# Binding a mixed aromatic and polar surface on a bacterial hydrolase

How does a small protein grip a surface where aromatic rings lie among charged side chains and exposed backbone? Rings offer nonpolar area to bury, but each polar group that loses its water needs a new partner. That is the problem posed by our target, a bacterial SGNH/GDSL hydrolase family protein.

Target sequence: MAMLGASYTFGQGLNDSSTFPYILQDCSSRFSVSNFGFMGYSPQQIHQLVKHRDWEKVFPSDSGVVFYNFINHHVDRLRGDPFSWAWLHHAPEFVLDENLSIQNKGSFYSNRPLLVTLIRGITEIGWHRLAYMLYSFGARSRASLDANKVFAHVLLDIKMTFRRQLPDYSFYLVFMPGECNVELKVLCDELGVETIDFCQAIDLDLIGGRQEDGYHPNAKGSGALAALYCEILTNGSL

The starting design, a 73-residue minibinder: MEFVAEAPRYGVRVYRLSDDRFLVVIRQRGRERRVEFTRTNYENLIISERQGRRENVGSLLKLHDPDFVLPPP

Structure prediction before any mutation:
Amino acid sequence: MAMLGASYTFGQGLNDSSTFPYILQDCSSRFSVSNFGFMGYSPQQIHQLVKHRDWEKVFPSDSGVVFYNFINHHVDRLRGDPFSWAWLHHAPEFVLDENLSIQNKGSFYSNRPLLVTLIRGITEIGWHRLAYMLYSFGARSRASLDANKVFAHVLLDIKMTFRRQLPDYSFYLVFMPGECNVELKVLCDELGVETIDFCQAIDLDLIGGRQEDGYHPNAKGSGALAALYCEILTNGSL
Amino acid sequence: MEFVAEAPRYGVRVYRLSDDRFLVVIRQRGRERRVEFTRTNYENLIISERQGRRENVGSLLKLHDPDFVLPPP
């Protein structure tokens, strides 16, 4: 199995053994889980990571499952939100062409050099509200951009890349607890990207399953999340 | 090119080629392999190694070098 994602999948603030991809391996001796979660990754970087690799050499198993572990910040990173620029050094701007194919327009930086320089300067002096207003103006000039639609096509292209290289692997978009996105789920259903929805499966706050940052899972929350995957994998839901 | 980091447990030495290009030299079992990382991949390699995130270091290296063998804990 492979898990794709960012800080949730990486297990920010945890040891290896306390991450939910690691804990999932305890569910069955047949499970080997590779953690491809990397801090600050955007959908664009995950897409490029997948597209430019020989996965047959990475995964020797004849069959398996790929999970894309979704949080709503991935949509913001795809859109190039100002709060995401600290994480998105050289991140590509993706758009859809007339054939609904992903086009790489170069970095957000190279596409908006004056605006980005200004926003960085304003952000460095702590004027975050002004930086947000300037970004919102730039976003209106591209009002036809639908980040959820672009994301659904990014996920489809990831799925098809795995299908071409690893035909006996399944691919799922997994919504993390509290990370609901109904529009993205509908778009994925229309494109044939299968989804697993843990948005309401557990309340990480209620069970004390979040770190002190109020967001990332702690070891208890990671154990609960691993149990959700374990149930689906062992009870034949996949 | 400039030496910028190492991860001796994994047989890794890292050299900067440019702002967004890093040469990762992997030496295992008397063989040397060379792969190129982006800046984001380099930063994640270093963060993962410093935080003791063995599995993520292994995953990142395996993605760039399929012959990479994760050392035991």

All structures and binding effects here are computed predictions, not laboratory measurements. Each step makes one mutation in the best design so far and is compared with that design.

## Target Phe10 and the Asn35 strand

Step 1. What happens with aspartate in place of Asn56, in the binder's second helix?

Result: Predicted binding is much weaker. Asn56 rests against target Phe10 and hydrogen bonds to Asn35 and the backbone of Gly37. The variant cannot be placed reliably, but a likely cause is that aspartate, though similar in shape, lacks the amide's hydrogen bond donor and adds a charge.

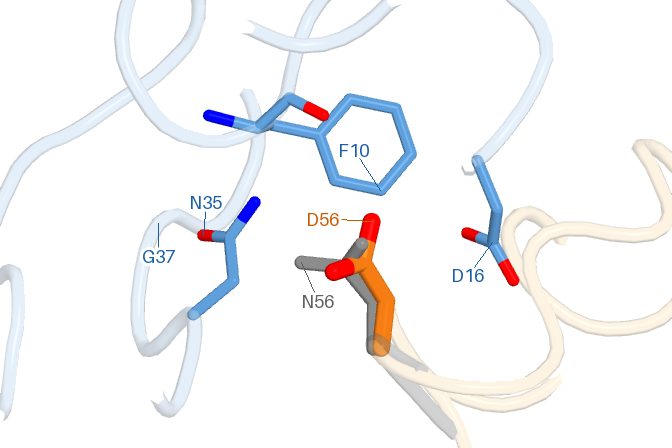
Aspartate (orange) in place of Asn56 (gray), overlaid on the earlier pose, with target Phe10, Asn35 and Gly37 in blue. Here and below, any dashes link polar atoms that lie close in one sampled model; the discussion ignores those that don't recur across predictions.

Step 2. How does aspartate fare in place of Ser48, in the binder's first helix?

Result: It scores below the starting design. Serine only grazes target Phe10, and the variant's pose is uncertain. A larger, charged group may be unwelcome beside that ring.

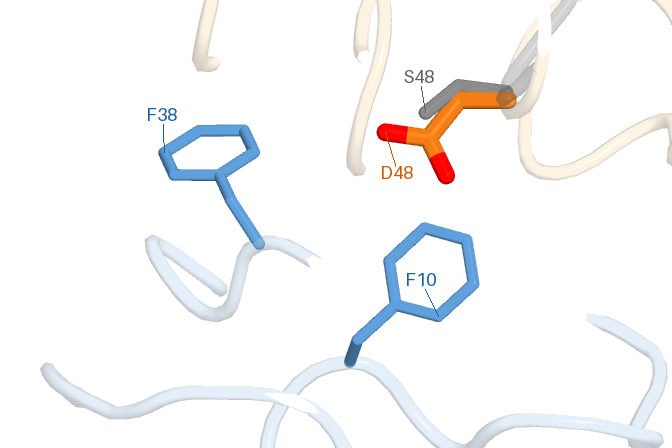
Aspartate in place of Ser48, overlaid on the earlier pose, with target Phe10 and Phe38.

Step 3. What about methionine in place of Arg53, in a binder loop?

Result: The mutation is predicted to be deleterious. Arginine hydrogen bonds to the target backbone at Phe10, Gly11 and Leu14, lies against Phe10, Asn15 and Asp16, and forms a salt bridge with Asp16. No dependable pose emerges for methionine, whose side chain could supply neither those hydrogen bonds nor the charge.

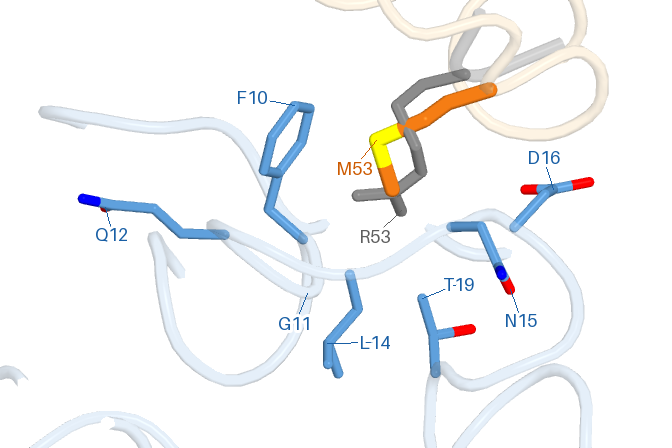
Methionine in place of binder Arg53, with target Phe10, Gly11, Leu14 and Asp16.

Step 4. What does asparagine do in place of Ser59, in the second helix?

Result: Predicted binding is much stronger, and the mutation is carried forward. Both residues hydrogen bond to the backbone of target Asn35 and touch Phe36, so the local contacts do not explain the gain. Elsewhere, binder Leu63 reaches target Val58, while binder Glu55 loses its contacts with target Asp16, including a close approach of like charges. Either shift might contribute.

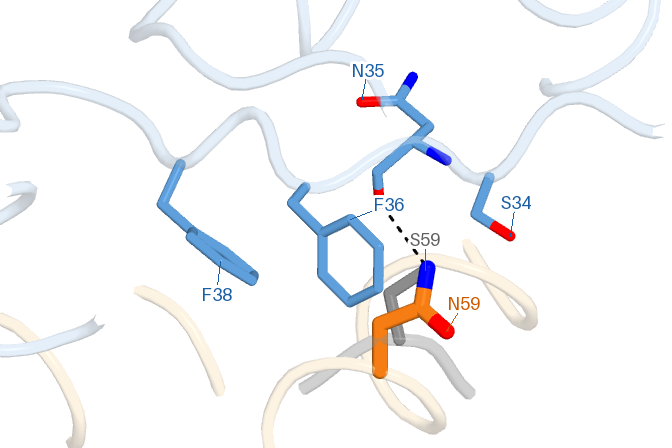
Asparagine in place of Ser59, with target Ser34, Asn35, Phe36 and Phe38.

## Between target Phe10 and Asp16

Step 5. Suppose the binder has glutamate in place of Arg53. What follows?

Result: It comes out far behind in the prediction. The variant has no trustworthy pose, but reversing the charge would turn the salt bridge with target Asp16 into repulsion and leave the backbone carbonyls without their donor.

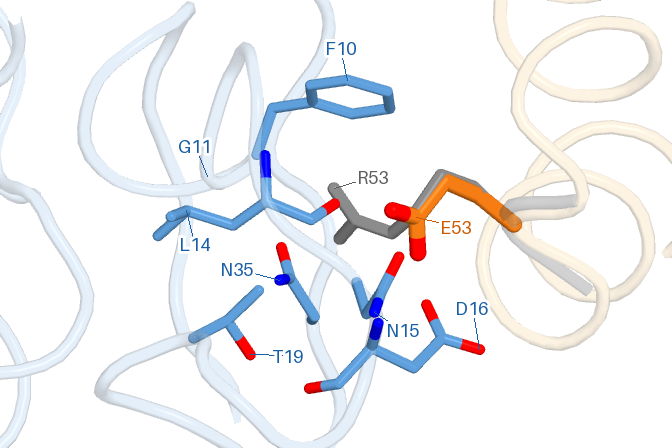
Glutamate in place of binder Arg53, overlaid on the earlier pose, with target Phe10, Gly11, Leu14 and Asp16.

Step 6. And tyrosine in place of binder Arg53?

Result: This scores far below the best design so far. How the variant sits is unresolved. A neutral ring with a single hydroxyl probably cannot reproduce arginine's fan of hydrogen bonds, and it offers target Asp16 no countercharge.

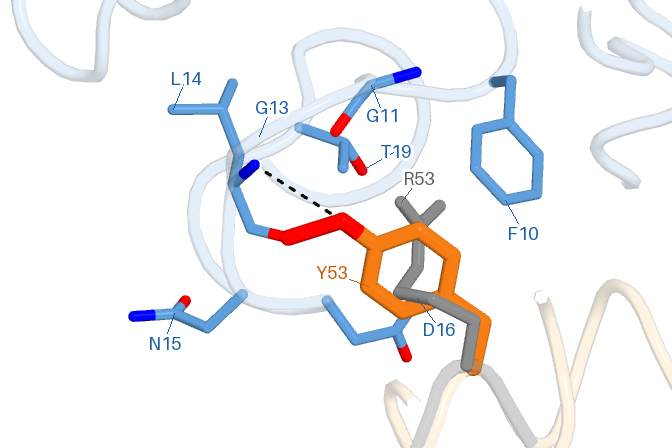
Tyrosine in place of binder Arg53, with target Phe10, Gly11, Leu14 and Asp16.

Step 7. What is the effect of valine in place of Ser48?

Result: Predicted binding is weaker. Serine now sits against target Phe10, and valine does the same, gaining no new partner. Binder Asn56 also loses its hydrogen bond to target Asn35. The branched side chain may disturb the fit around Phe10, which both binder positions touch.

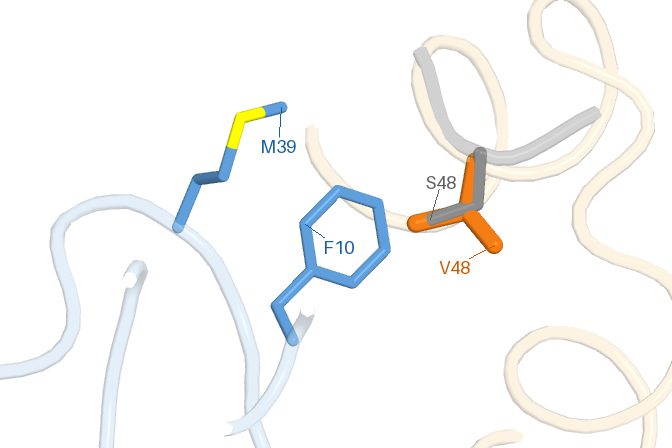
Valine in place of Ser48, with target Phe10 and Met39.

Step 8. How does serine compare in place of binder Arg53?

Result: It is predicted to be strongly deleterious. Serine hydrogen bonds to target Asp16, but the salt bridge, the backbone bonds and the packing all disappear, as does the bond from binder Asn56 to target Asn35. Serine appears too short to span this site.

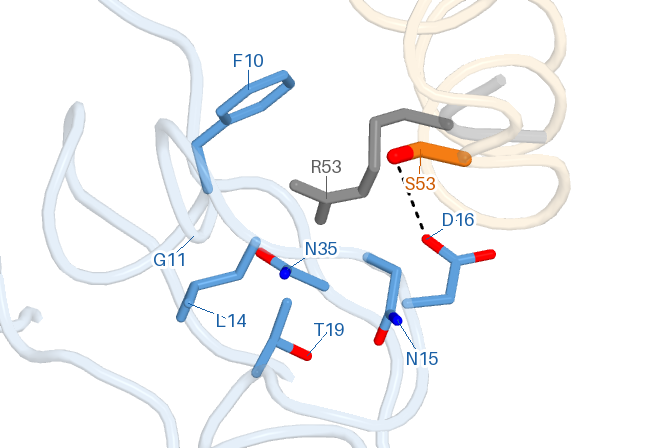
Serine in place of binder Arg53, with target Phe10, Gly11, Leu14 and Asp16.

## The target's Trp87 helix and Phe10 region

Step 9. What changes with leucine in place of Glu43, in the first helix?

Result: The design comes out ahead in the prediction, and Leu43 is kept alongside Asn59. Glutamate has no lasting contact with the target, whereas leucine settles against Trp87. Binder Thr40 and Ile47 also meet that tryptophan, and Thr40 hydrogen bonds to its backbone. Covering the indole ring plausibly outweighs the loss of the bond from binder Asn56 to target Asn35.

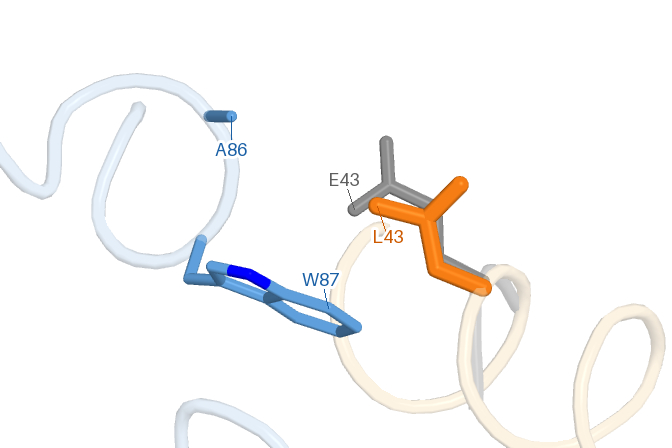
Leucine in place of Glu43, with target Ala86 and Trp87.

Step 10. What would you expect from lysine in place of binder Arg53?

Result: Predicted binding is weaker. Lysine keeps the salt bridge with target Asp16, the bonds to the backbone of Phe10, Gly11 and Leu14, and the packing against Phe10. It no longer lies against Asn15 and Asp16, which suggests that arginine's broad, flat tip matters along with its charge.

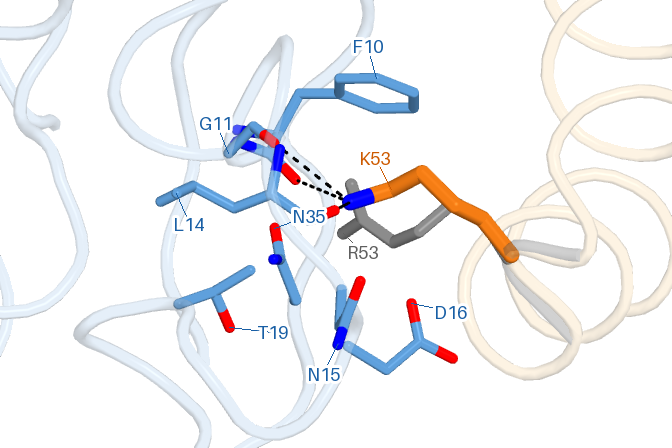
Lysine in place of binder Arg53, with target Phe10, Leu14, Asn15 and Asp16.

Step 11. How about isoleucine in place of Ser48?

Result: It scores below the best design so far. Isoleucine reaches target Phe38 as well as Phe10. Binder Asn56 gains a bond to the backbone of target Asn35, while the backbone of binder Glu55 loses one to target Asp16. Aspartate, valine and isoleucine all trail serine, so added bulk may be the shared difficulty.

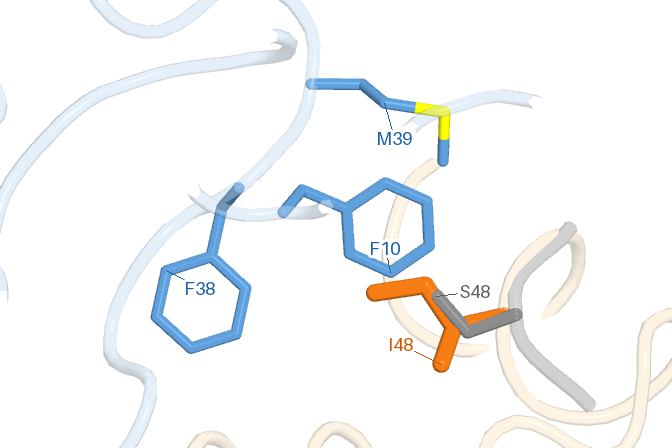
Isoleucine in place of Ser48, with target Phe10, Phe38 and Met39.

Step 12. What comes of methionine in place of Arg39, in the first helix?

Result: The design falls behind in the prediction. Arginine only brushes target Ala86 and His89, and methionine finds no regular partner. Binder Glu55 trades its bond to target Asp16 for one to the Asn35 backbone, easing the like-charge approach, and binder Leu63 gains packing against the target's own Arg53. These mixed shifts offer no clear explanation.

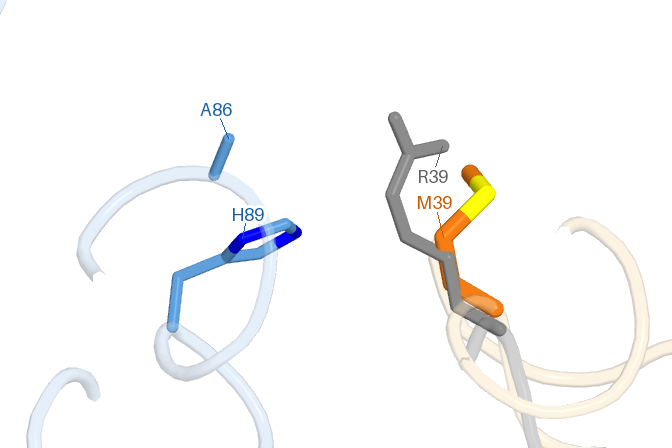
Methionine in place of Arg39, with target Ala86 and His89.

Step 13. With Leu43 now present, how does tyrosine fare in place of binder Arg53?

Result: Predicted binding is again much weaker. This time there is a pose to read, with tyrosine touching target Phe10 and hydrogen bonding to the backbone of Gly13. That seems a poor exchange for arginine's salt bridge and backbone network.

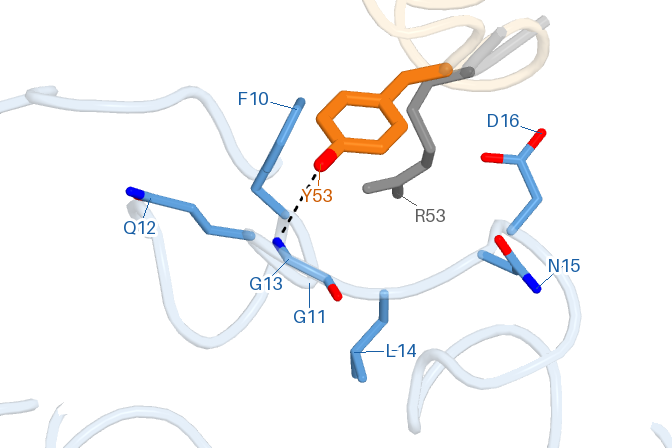
Tyrosine in place of binder Arg53, with target Phe10, Gly13 and Asp16.

## Target Asn35 to Tyr41 and the flanking patches

Step 14. What happens with glutamine in place of Asn56?

Result: The mutation is predicted to be beneficial, and it joins Leu43 and Asn59. Glutamine preserves the contact with target Phe10 and the bond to the Gly37 backbone, and it also lies against Asn35 and bonds to its backbone. Binder Leu63 loses touch with target Val58. Read beside step 1, this suggests that the site suits a neutral amide, helped here by extra reach.

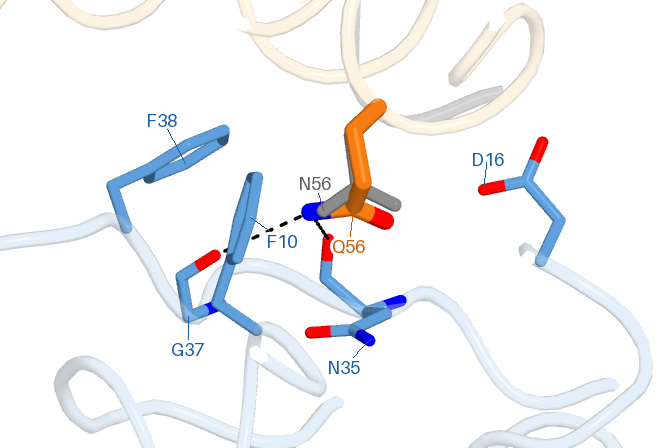
Glutamine in place of Asn56, with target Phe10, Asn35 and Gly37.

Step 15. What does tryptophan do in place of Asn44, in the first helix?

Result: It scores far below the best design so far. Like asparagine, it contacts target Phe38 and Met39 and bonds to the Met39 backbone, and it adds contact with Tyr41. However, binder Thr40 loses its bond to the backbone of target Trp87, and binder Leu63 leaves target Phe38. The large ring may force the binder to sit differently.

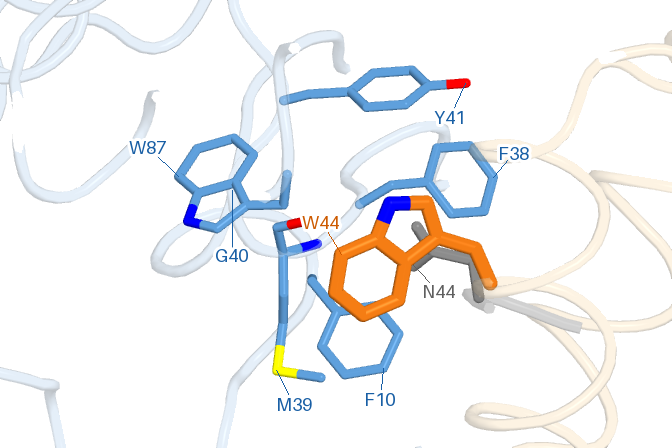
Tryptophan in place of Asn44, with target Phe38, Met39, Tyr41 and Trp87.

Step 16. And methionine in place of Leu60, in the second helix?

Result: The mutation is predicted to be neutral, so leucine stays. Both side chains lean on target Phe38, which apparently accepts either nonpolar shape.

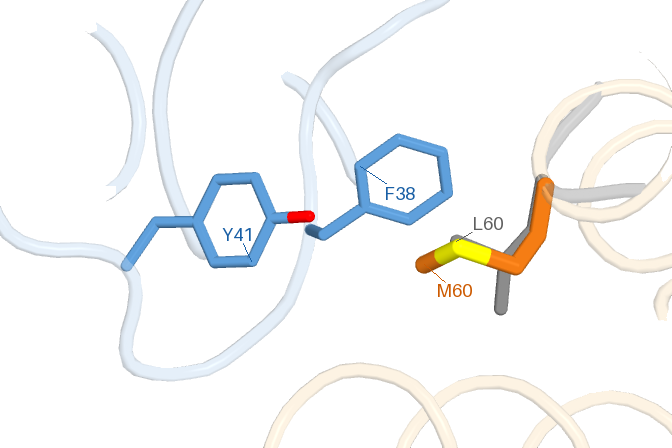
Methionine in place of Leu60, with target Phe38 and Tyr41.

Step 17. How does aspartate compare in place of Glu55, in the same helix?

Result: Predicted binding is about the same, and glutamate remains. Aspartate gives up contact with target Tyr22 but retains the bond from its own backbone to Asp16, along with the nearby like charge. The Tyr22 contact seems to count for little.

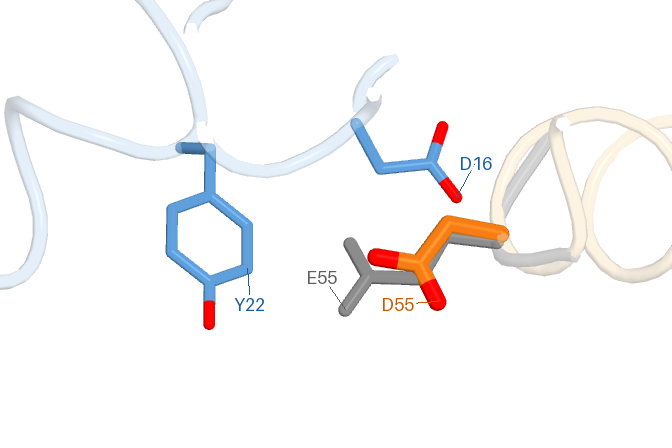
Aspartate in place of Glu55, with target Asp16 and Tyr22.

Step 18. What is the effect of threonine in place of Arg39?

Result: The two come out about level in the prediction, and arginine is retained. Here arginine bonds to the backbone of target Ala86 and rests against His90, while threonine only skims His90. Those contacts look dispensable, so losing arginine's charge is unlikely by itself to explain step 12.

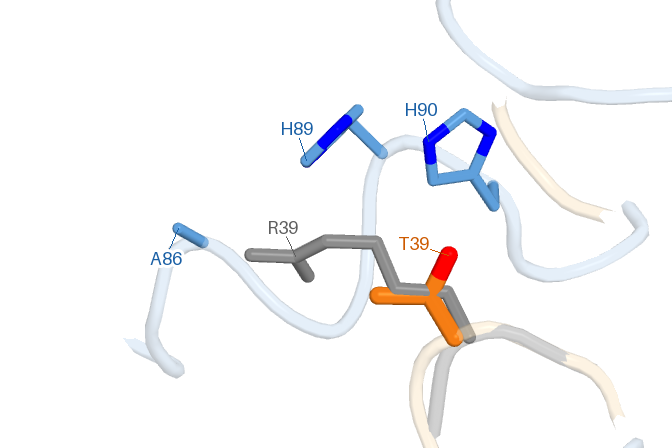
Threonine in place of Arg39, with target Ala86, His89 and His90.

## The whole interface

The best design overall has leucine in place of Glu43, glutamine in place of Asn56 and asparagine in place of Ser59. Its predicted binding is much stronger than the starting design's, and its interface is modelled with confidence.

Final sequence: MEFVAEAPRYGVRVYRLSDDRFLVVIRQRGRERRVEFTRTNYLNLIISERQGRREQVGNLLKLHDPDFVLPPP

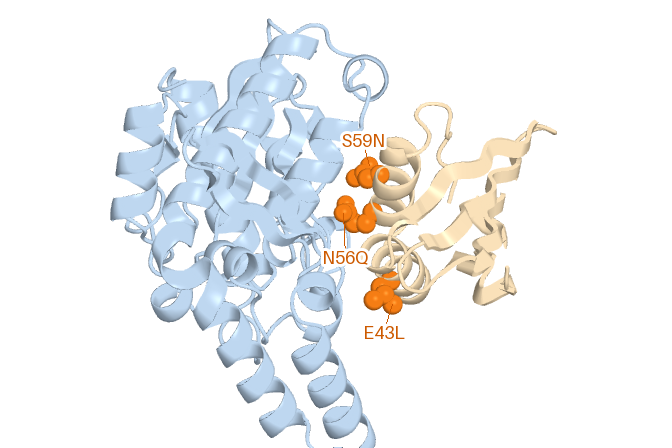
The final complex, with the target pale blue, the binder pale orange and the mutated side chains as orange spheres.

So what does this target want? The predictions favor arginine at binder position 53, pairing with target Asp16 and bonding to the nearby backbone. They favor neutral amides, Gln56 and Asn59, along the target backbone from Asn35 to Gly37. They also favor nonpolar cover for the target's rings: leucine at binder position 43 for Trp87, and leucine or methionine at 60 for Phe38. Binder Leu63 sits among target Phe36, Phe38, Leu49 and Trp55, although no step tests it.

The predictions disfavor every replacement tried for binder Arg53, especially glutamate, tyrosine and serine, with the long, flexible lysine and methionine costing less. They also argue against aspartate at 56, tryptophan at 44, methionine at 39 and the larger side chains tried at 48. Touching more of the target is not enough, as positions 44 and 48 show, so weigh each new contact against what shifts elsewhere.